# Reshaping an antibody Fv against MmcQ

A tryptophan lay in the middle of the modelled binding site on MmcQ, a protein from Oscillospiraceae, with loops from both chains of an antibody Fv gathered around it.

Target sequence: MTVKEQLFAYAADTYGVEPDYPFSTAPTYAVLRHLSNRKWFALVMDVPRVRLGLDGDSRVDILNIKCDPILSGSLRMEKGYFPAYHMNHEGWLTILLDGTVPVEDIIPLLDMSYELTLKMPKKRRKPKEDSGV

Starting Fv: VH: QVQLQQSGPRLVRPSQTLSLTCAISGDSISSDKYAWSWIRQSPSRGLEWLGRTFVPLGDNNDYAVSVKSRITVNPDTSRNQFTLQLNSVTPEDTALYYCARRLLSRTGLDIWGQGTLVTVSS VL: QSALTQPASVSGSPGQSITISCTGTSSDVELLNYISWYQQHPDKAPKVLLYEVSKRASGVSSRFSGSKSGNTASLTISGLQAEDQADYHCSSDAPIGTSVFGGGTKLTVL

The two are predicted to dock like this:
Amino acid sequence: MTVKEQLFAYAADTYGVEPDYPFSTAPTYAVLRHLSNRKWFALVMDVPRVRLGLDGDSRVDILNIKCDPILSGSLRMEKGYFPAYHMNHEGWLTILLDGTVPVEDIIPLLDMSYELTLKMPKKRRKPKEDSGV
Amino acid sequence: QVQLQQSGPRLVRPSQTLSLTCAISGDSISSDKYAWSWIRQSPSRGLEWLGRTFVPLGDNNDYAVSVKSRITVNPDTSRNQFTLQLNSVTPEDTALYYCARRLLSRTGLDIWGQGTLVTVSS
Amino acid sequence: QSALTQPASVSGSPGQSITISCTGTSSDVELLNYISWYQQHPDKAPKVLLYEVSKRASGVSSRFSGSKSGNTASLTISGLQAEDQADYHCSSDAPIGTSVFGGGTKLTVL
């Protein structure tokens, strides 16, 4: 299973969210969005490696997520993290999905993006294993 | 029929704030198919994209570097409209201002407002 | 720093073909951004002609075509007609992000 497939499986199991594909001209570009407020919390694209300053001309999967600006600035100094691709760089981060960043490191960042994109007035919580159920 | 109708003052004094409104009919500002943009046109600069709002991305409004410190674009979902505010204007901000709809699937500006000529002068 | 360069003017006679160029950086033209073309008659808002380098908007004549090579996108108008006299603008567009426009080209039909 690719990193992208593992993240989609995680999102389905944890948030109850399936990817959708709003770009007819880029049909592989996927969006994970909240059902409740319709906001996007993740965008998955495949881009040529050269666009990220990497060697080679093959395509690679990337993930854009909303991220705390201080954490984003720190992570962008590490391998596999980049300024947000095709988005405002403040508050968003790009993560390489080729295995450079372990899935166990990506999942907490995806959770953070999910929480940061919820609106306070609705008081919605991400699904969790609840002791009461 | 989708239409974009612009309104706002046509004369603004230097150092004040330019405010324009774009009302949308035949479509929803909350659509996940469209982003909503402001563009201006002047003889010296031609067409210049200023910024956009896209309700599904909430706080990810995006602005041109040249105006980023002075600009705000806000959606108003209850009135189905969006606004431009440009602070601390100078005569260099004199231009014909347009609002426009970006069709995300085609990545282009497919519906434009009628234009508002704003003069910044003492 | 100027994002996209277009010729200031071009001219042609009815029935001829003309080409308007739009040249920029590799990030604006060659690599990932989509190129759109707009027609603007005097005192009118721009109207989209082409998306994605070469895809015609609904209702746009097949006389309008687009191409891209390296850092240069091109709009070609074949079978030139008097009504084609207008300003033409290219733009480099990111799917969700910014737009960068060329300086515009005035087409005169002689």

Nothing here was measured; every structure and outcome was a computed prediction. Numbering runs sequentially along each chain. Binder residues carry VH or VL, and unprefixed residues belong to MmcQ.

Initially, CDR-H2 lay along Trp40 and reached Lys66, Met87 and Trp92. CDR-H3 met the loop from Phe23 to Thr25, CDR-L3 touched Phe23, Trp40 and His86, and CDR-L1 rested on Pro48 and Arg51. Each trial made replacements in the incumbent, the best design so far, and was judged against it.

## Trial 1: VH D59N + VH R106S + VL E30L

VH Asp59 formed a salt bridge with Lys66, VH Arg106 grazed Ser24 and Thr25, and VL Glu30 had no steady partner. The takeaway was that predicted binding deteriorated sharply. No reliable pose emerged; losing the salt bridge may have contributed.

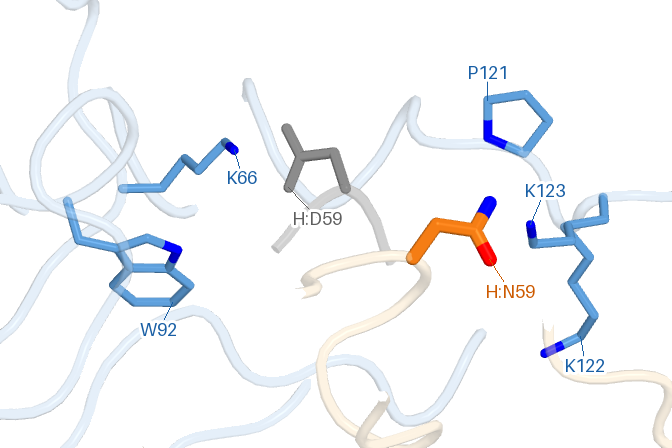
VH D59N near Lys66 and Trp92, with the old side chain gray, the new one orange and target residues blue. Only one of the repeated predictions is pictured each time, with dashes for its possible hydrogen bonds; some don't hold up in repeat predictions, and the text doesn't count them.

## Trial 2: VH S105T + VL L31Y

VH Ser105 made a backbone hydrogen bond with Thr25, while VL Leu31 lacked a consistent contact. Scored against the target, the variant suffered a large loss in predicted affinity. It could not be placed confidently, leaving the cause unclear.

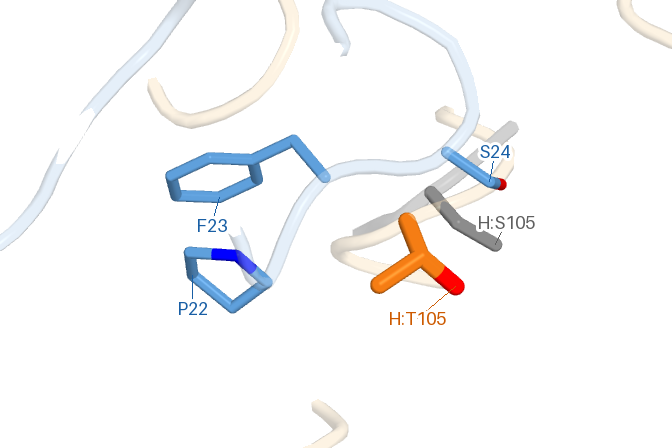
VH S105T beside Pro22, Phe23 and Ser24.

## Trial 3: VH D32H + VL I96W

VH Asp32 paired with Arg38, and VL Ile96 lay against Phe23 and Trp40. Introducing these replacements greatly decreased computed affinity. The pose was unresolved, but a lost charge pair or crowding by the new indole would be plausible causes.

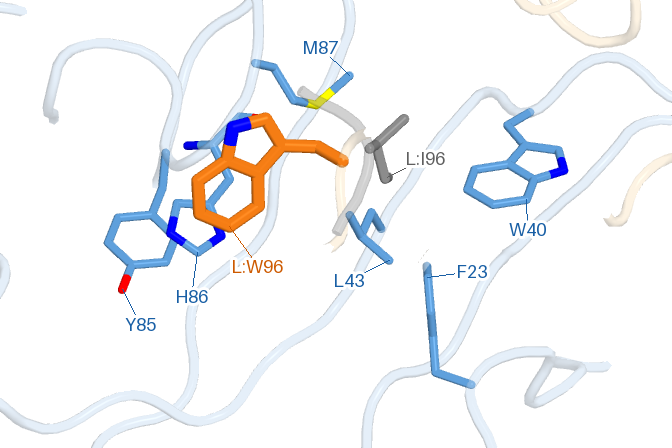
VL I96W, overlaid on the earlier pose, among Phe23, Trp40 and His86.

## Trial 4: VH S105D

VH Ser105, with its backbone bond to Thr25, was now replaced alone. The variant showed improved predicted binding and became the incumbent.

VH Asp105 made main-chain hydrogen bonds with Ser24 and Thr25, and its side chain also engaged Ser24. A carboxylate accepts bonds well from hydroxyls and backbone amides, which probably suited this loop. The pose shifted, and VL Glu30 took over Pro48 from VL Leu32.

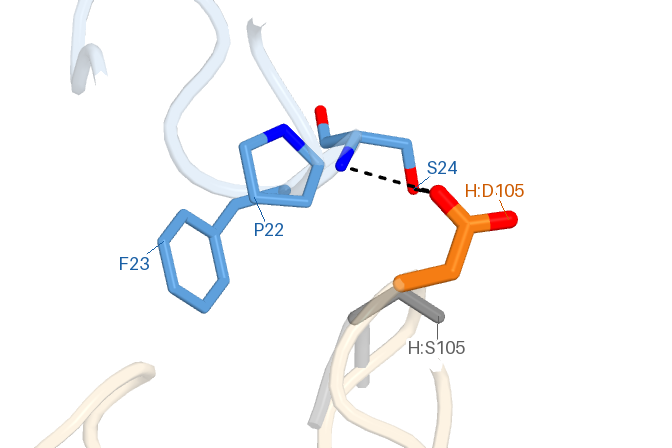
VH S105D beside Pro22, Phe23 and Ser24.

## Trial 5: VH P56A

VH Pro56 rested against Trp40, their backbones hydrogen-bonded. Here the verdict was a steep deterioration in predicted binding, with no trustworthy pose. Alanine can make the same backbone bond, so proline may have been supporting the loop's shape in this sequence context.

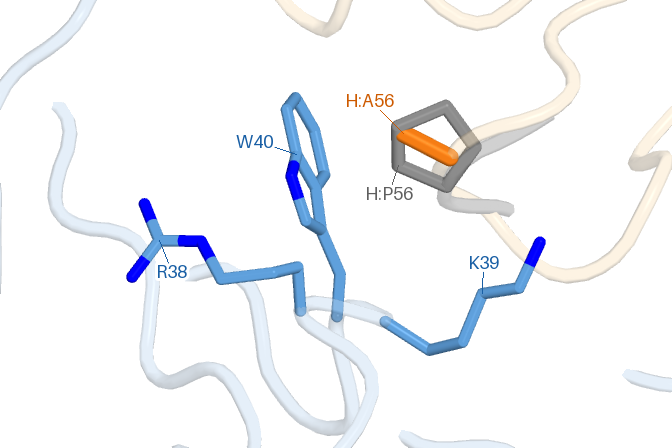
VH P56A beside Arg38, Lys39 and Trp40.

## Trial 6: VH D32G + VH F54N + VL G97L

VH Asp32 now bridged Arg33 and Arg38, VH Phe54 leaned on Trp40, and VL Gly97 brushed His86. Against the target, this variant registered a large loss in modelled affinity. Its placement was uncertain; removing an acid and a hydrophobic contact together probably cost too much.

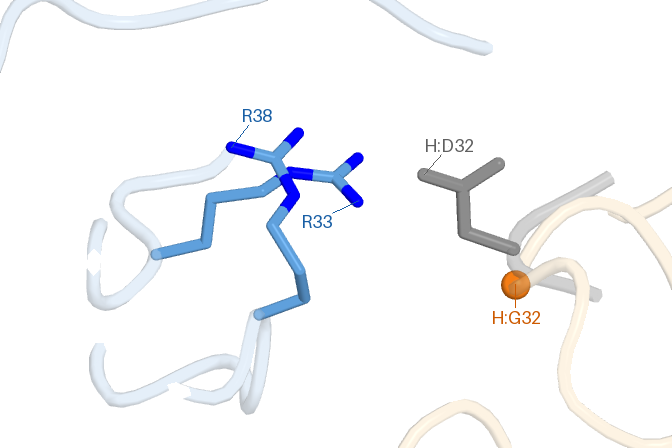
VH D32G, overlaid on the earlier pose, near Arg33 and Arg38.

## Trial 7: VH F54M + VH P56A + VL T98P

VH Phe54 and VH Pro56 touched Trp40, whereas VL Thr98 had no stable contact. Introducing the trio increased predicted affinity, and it joined VH S105D in the incumbent.

VH Met54 and VH Ala56 preserved the Trp40 contacts, and VL Pro98 met His86. In the shifted pose, VH Arg52 bonded to the His86 backbone, VL Ser27 reached Arg51, and VL Leu31 replaced VL Glu30 on Pro48, while VH Asp59 lost Lys66. Since VH P56A had fared badly alone, one or both companions apparently compensated for it.

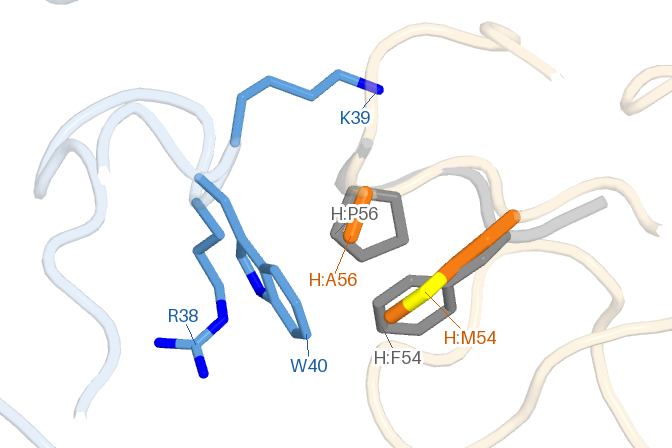
VH F54M + VH P56A beside Lys39 and Trp40.

## Trial 8: VH N60L + VH D105S + VL L32Y

VH Asn60 touched Trp92, VH Asp105 held Ser24 and Thr25, and VL Leu32 contacted Pro48 and Arg51. The variant showed greatly reduced predicted binding.

VH Leu60 lay against Met87 and Trp92, and VL Tyr32 bonded to Arg59, but VH Ser105 kept only a backbone bond with Ser24. The pose moved, costing VH Met54 and VH Ala56 their packing against Trp40. These losses likely outweighed the new contacts.

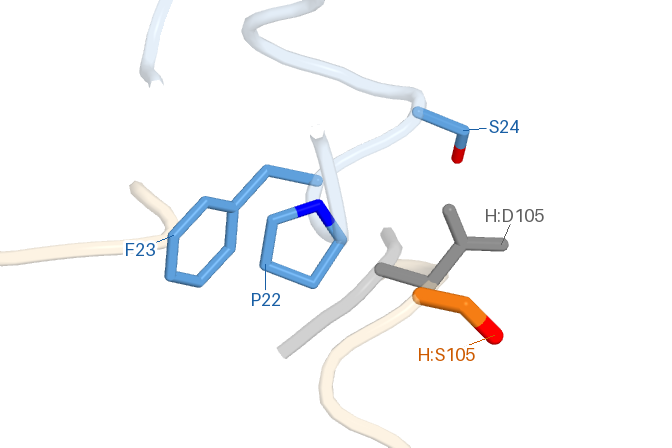
VH D105S beside Pro22, Phe23 and Ser24.

## Trial 9: VH G58E + VH D105F + VL Y34V

VH Gly58 skimmed Lys39 and Met120, VH Asp105 gripped Ser24 and Thr25, and VL Tyr34 touched Thr25 and hydrogen-bonded to Tyr29. The upshot was that predicted binding deteriorated.

In a shifted pose, VH Glu58 paired with Lys39, VH Phe105 settled among Phe23, Ala26, Tyr29, Met45 and His86, and VL Val34 had no steady contact. The added packing seemingly could not repay the lost hydrogen bonds.

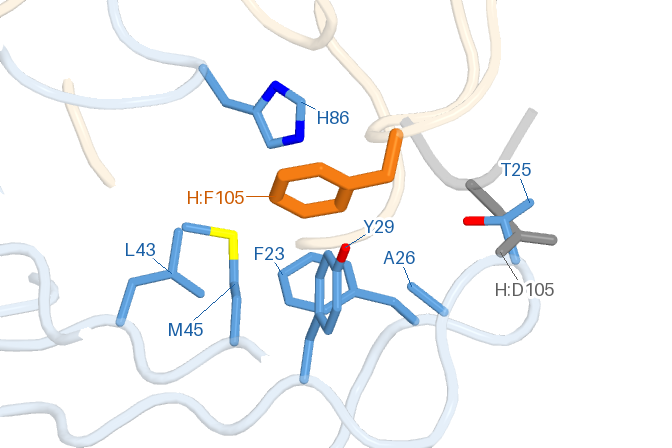
VH D105F among Phe23, Tyr29 and Met45, with the old binder overlaid on the new pose.

## Trial 10: VH R52T + VL L32M + VL P95E

VH Arg52 bonded to the His86 backbone, VL Leu32 touched Pro48 and Arg51, and VL Pro95 sat against Phe23. Scoring the variant gave a large loss in predicted affinity.

The Fv adopted a different pose, with VL Glu95 bridging to Arg51 and touching His86 while VH Thr52 and VL Met32 were disengaged. A charge may have been unwelcome beside Phe23, though its effect was not isolated.

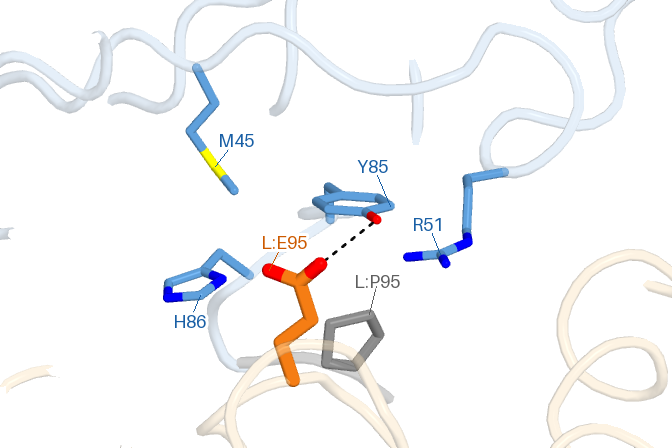
VL P95E near Arg51 and His86, with the old binder overlaid on the new pose.

## Trial 11: VH D59I

By now VH Asp59 only grazed Pro121. Introducing isoleucine sharply decreased computed affinity. VH Ile59 found no lasting partner, the pose shifted, and VL Leu32 lost Arg51. The local contacts did not explain so large an effect.

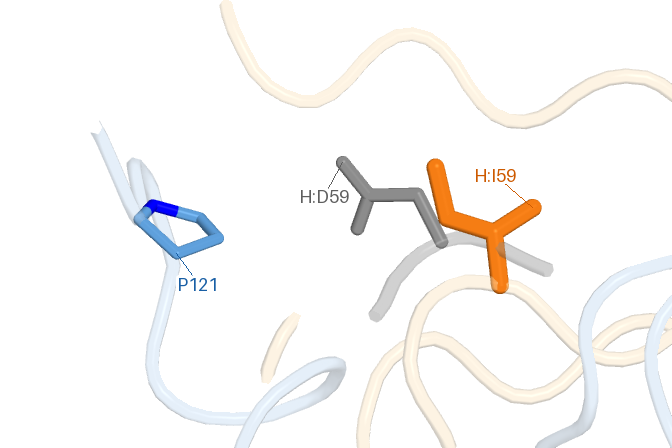
VH D59I near Pro121.

## Trial 12: VH R106T + VL E52T + VL I96H

VH Arg106 made a backbone bond with Thr25, VL Glu52 also touched Thr25, and VL Ile96 contacted Trp40 and His86. The variant showed much weaker predicted binding and no dependable pose. Either disturbance around Thr25 or a polar ring replacing a hydrophobic side chain could have been responsible.

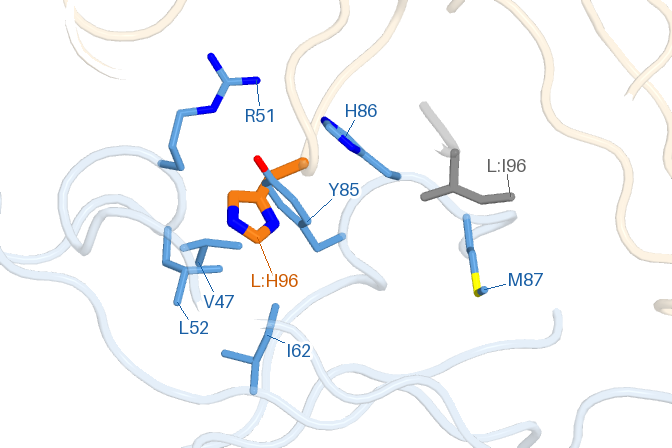
VL I96H, overlaid on the earlier pose, near Tyr85, His86 and Met87.

## Trial 13: VH T107S + VL Y34D

VH Thr107 and VL Tyr34 pressed against Thr25, and the latter also bonded to Tyr29. The takeaway was a decline in modelled binding.

VH Ser107 hydrogen-bonded to Thr25, which VL Asp34 scarcely reached. Salt bridges to Lys66 and Arg59 appeared elsewhere, but probably did not offset losing the tyrosine's contacts and some CDR-L1 packing on Pro48 and Arg51.

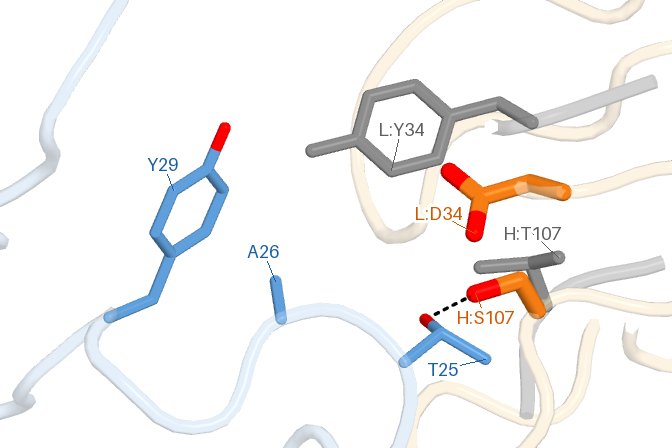
VH T107S + VL Y34D around Thr25, Ala26 and Tyr29.

## Trial 14: VH D105Y + VL I96D + VL G97H

VH Asp105 bonded to Ser24 and Thr25, VL Ile96 lay against Trp40 and His86, and VL Gly97 brushed His86. Assessed against the target, the variant lost heavily in predicted affinity. No convincing pose remained, perhaps because the acid left a polar loop while another appeared among aromatic rings.

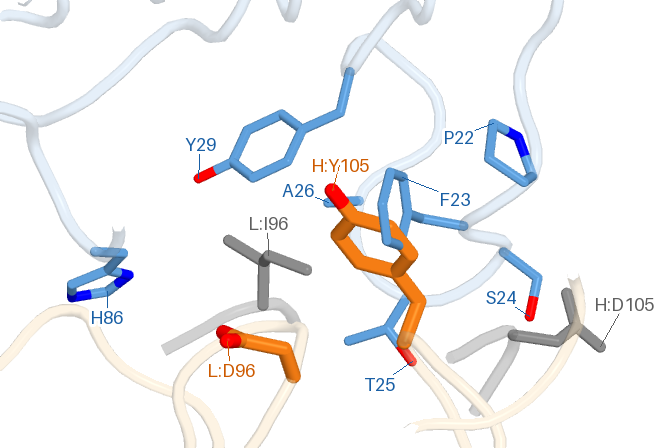
VH D105Y + VL I96D, overlaid on the earlier pose, near Phe23, Ser24 and His86.

## Trial 15: VH A56W + VH D105A

VH Ala56 lay backbone to backbone with Trp40, as VH Asp105 did with Ser24 and Thr25. Introducing the pair greatly lowered expected affinity and left the pose undetermined. Tryptophan may have crowded Trp40, and alanine offers no side-chain hydrogen bonds to Ser24.

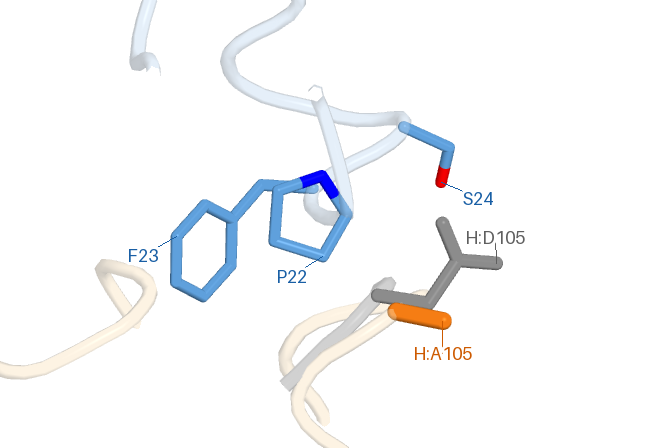
VH D105A beside Pro22, Phe23 and Ser24.

## Trial 16: VH D105Q + VH R106S

VH Asp105 engaged Ser24 and Thr25, and VH Arg106 added a backbone bond with Thr25. The variant showed strongly reduced predicted binding. VH Gln105 retained only a backbone bond with Ser24, and VH Ser106 hardly touched the loop. The longer, neutral amide seemed a poor substitute for aspartate, although either replacement could have contributed.

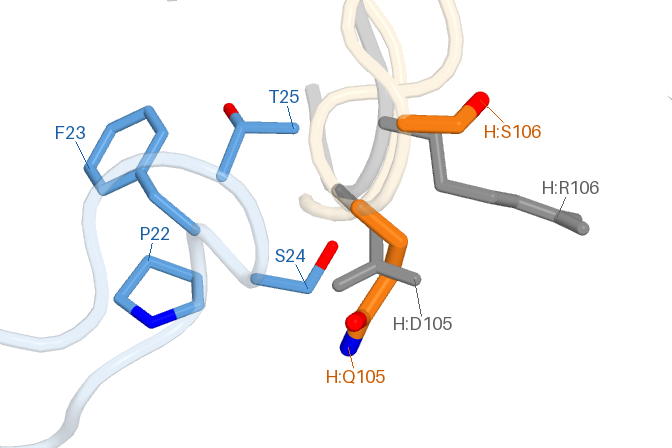
VH D105Q + VH R106S beside Ser24 and Thr25.

## Trial 17: VH N60D + VL L32V

VH Asn60 rested on Trp92, and VL Leu32 on Pro48 and Arg51. The result was that predicted binding improved, making this variant the incumbent.

VH Asp60 formed a salt bridge with Lys66, hydrogen-bonded to Trp92, and nestled against it and Asn88. VL Val32 only grazed Arg51, but VL Asn33 bonded to the Thr25 backbone and VL Ile96 gained Leu43 and Met87. Giving Lys66 an acidic partner again was a plausible benefit, though neither replacement was tested alone.

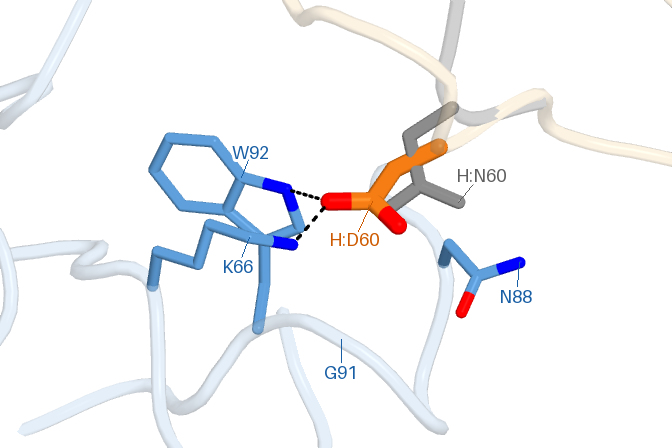
VH N60D among Lys66, Asn88 and Trp92.

## The final design and what MmcQ favored

The best design carried VH F54M + VH P56A + VH N60D + VH D105 in place of the original serine, together with VL L32V + VL T98P. Its predicted binding was far better than at the start, and its interface was confidently modelled.

Final Fv: VH: QVQLQQSGPRLVRPSQTLSLTCAISGDSISSDKYAWSWIRQSPSRGLEWLGRTMVALGDDNDYAVSVKSRITVNPDTSRNQFTLQLNSVTPEDTALYYCARRLLDRTGLDIWGQGTLVTVSS VL: QSALTQPASVSGSPGQSITISCTGTSSDVELVNYISWYQQHPDKAPKVLLYEVSKRASGVSSRFSGSKSGNTASLTISGLQAEDQADYHCSSDAPIGPSVFGGGTKLTVL

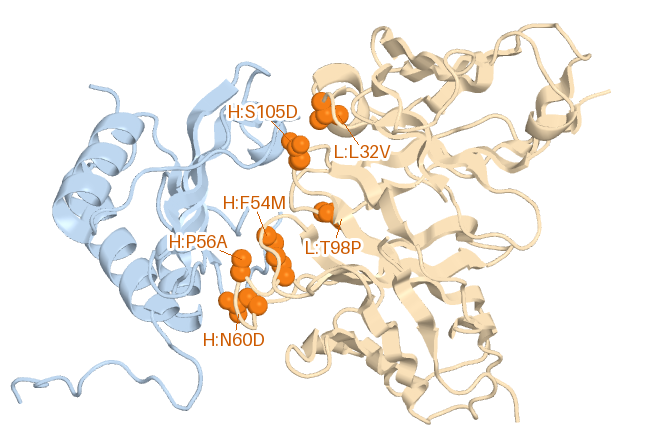
The final complex, with MmcQ pale blue, the Fv pale orange and side chains differing from the start as orange spheres.

The predictions favored hydrophobic packing around Trp40 and Phe23, supplied by VH Met54, VH Ala56, VH Leu57, VH Leu104, VL Pro95 and VL Ile96. Alanine at VH 56 succeeded only alongside VH Met54 and VL Pro98, the latter joining VH Arg52 at His86.

Around that core, they favored short acids: VH Asp32 facing Arg33 and Arg38, VH Asp60 facing Lys66 and Trp92, and VH Asp105 on the Ser24 loop, the only gain traced to a single replacement.

They disfavored isoleucine in place of VH Asp59, despite the aspartate's slight contact. On the evidence of combined replacements, they also argued against giving up VH Asp32, VH Asp105 or VL Tyr34, and against a bulky, polar or charged residue at VL 96. New contacts tended not to help when they came at the expense of hydrogen bonds to Ser24 or packing on Trp40.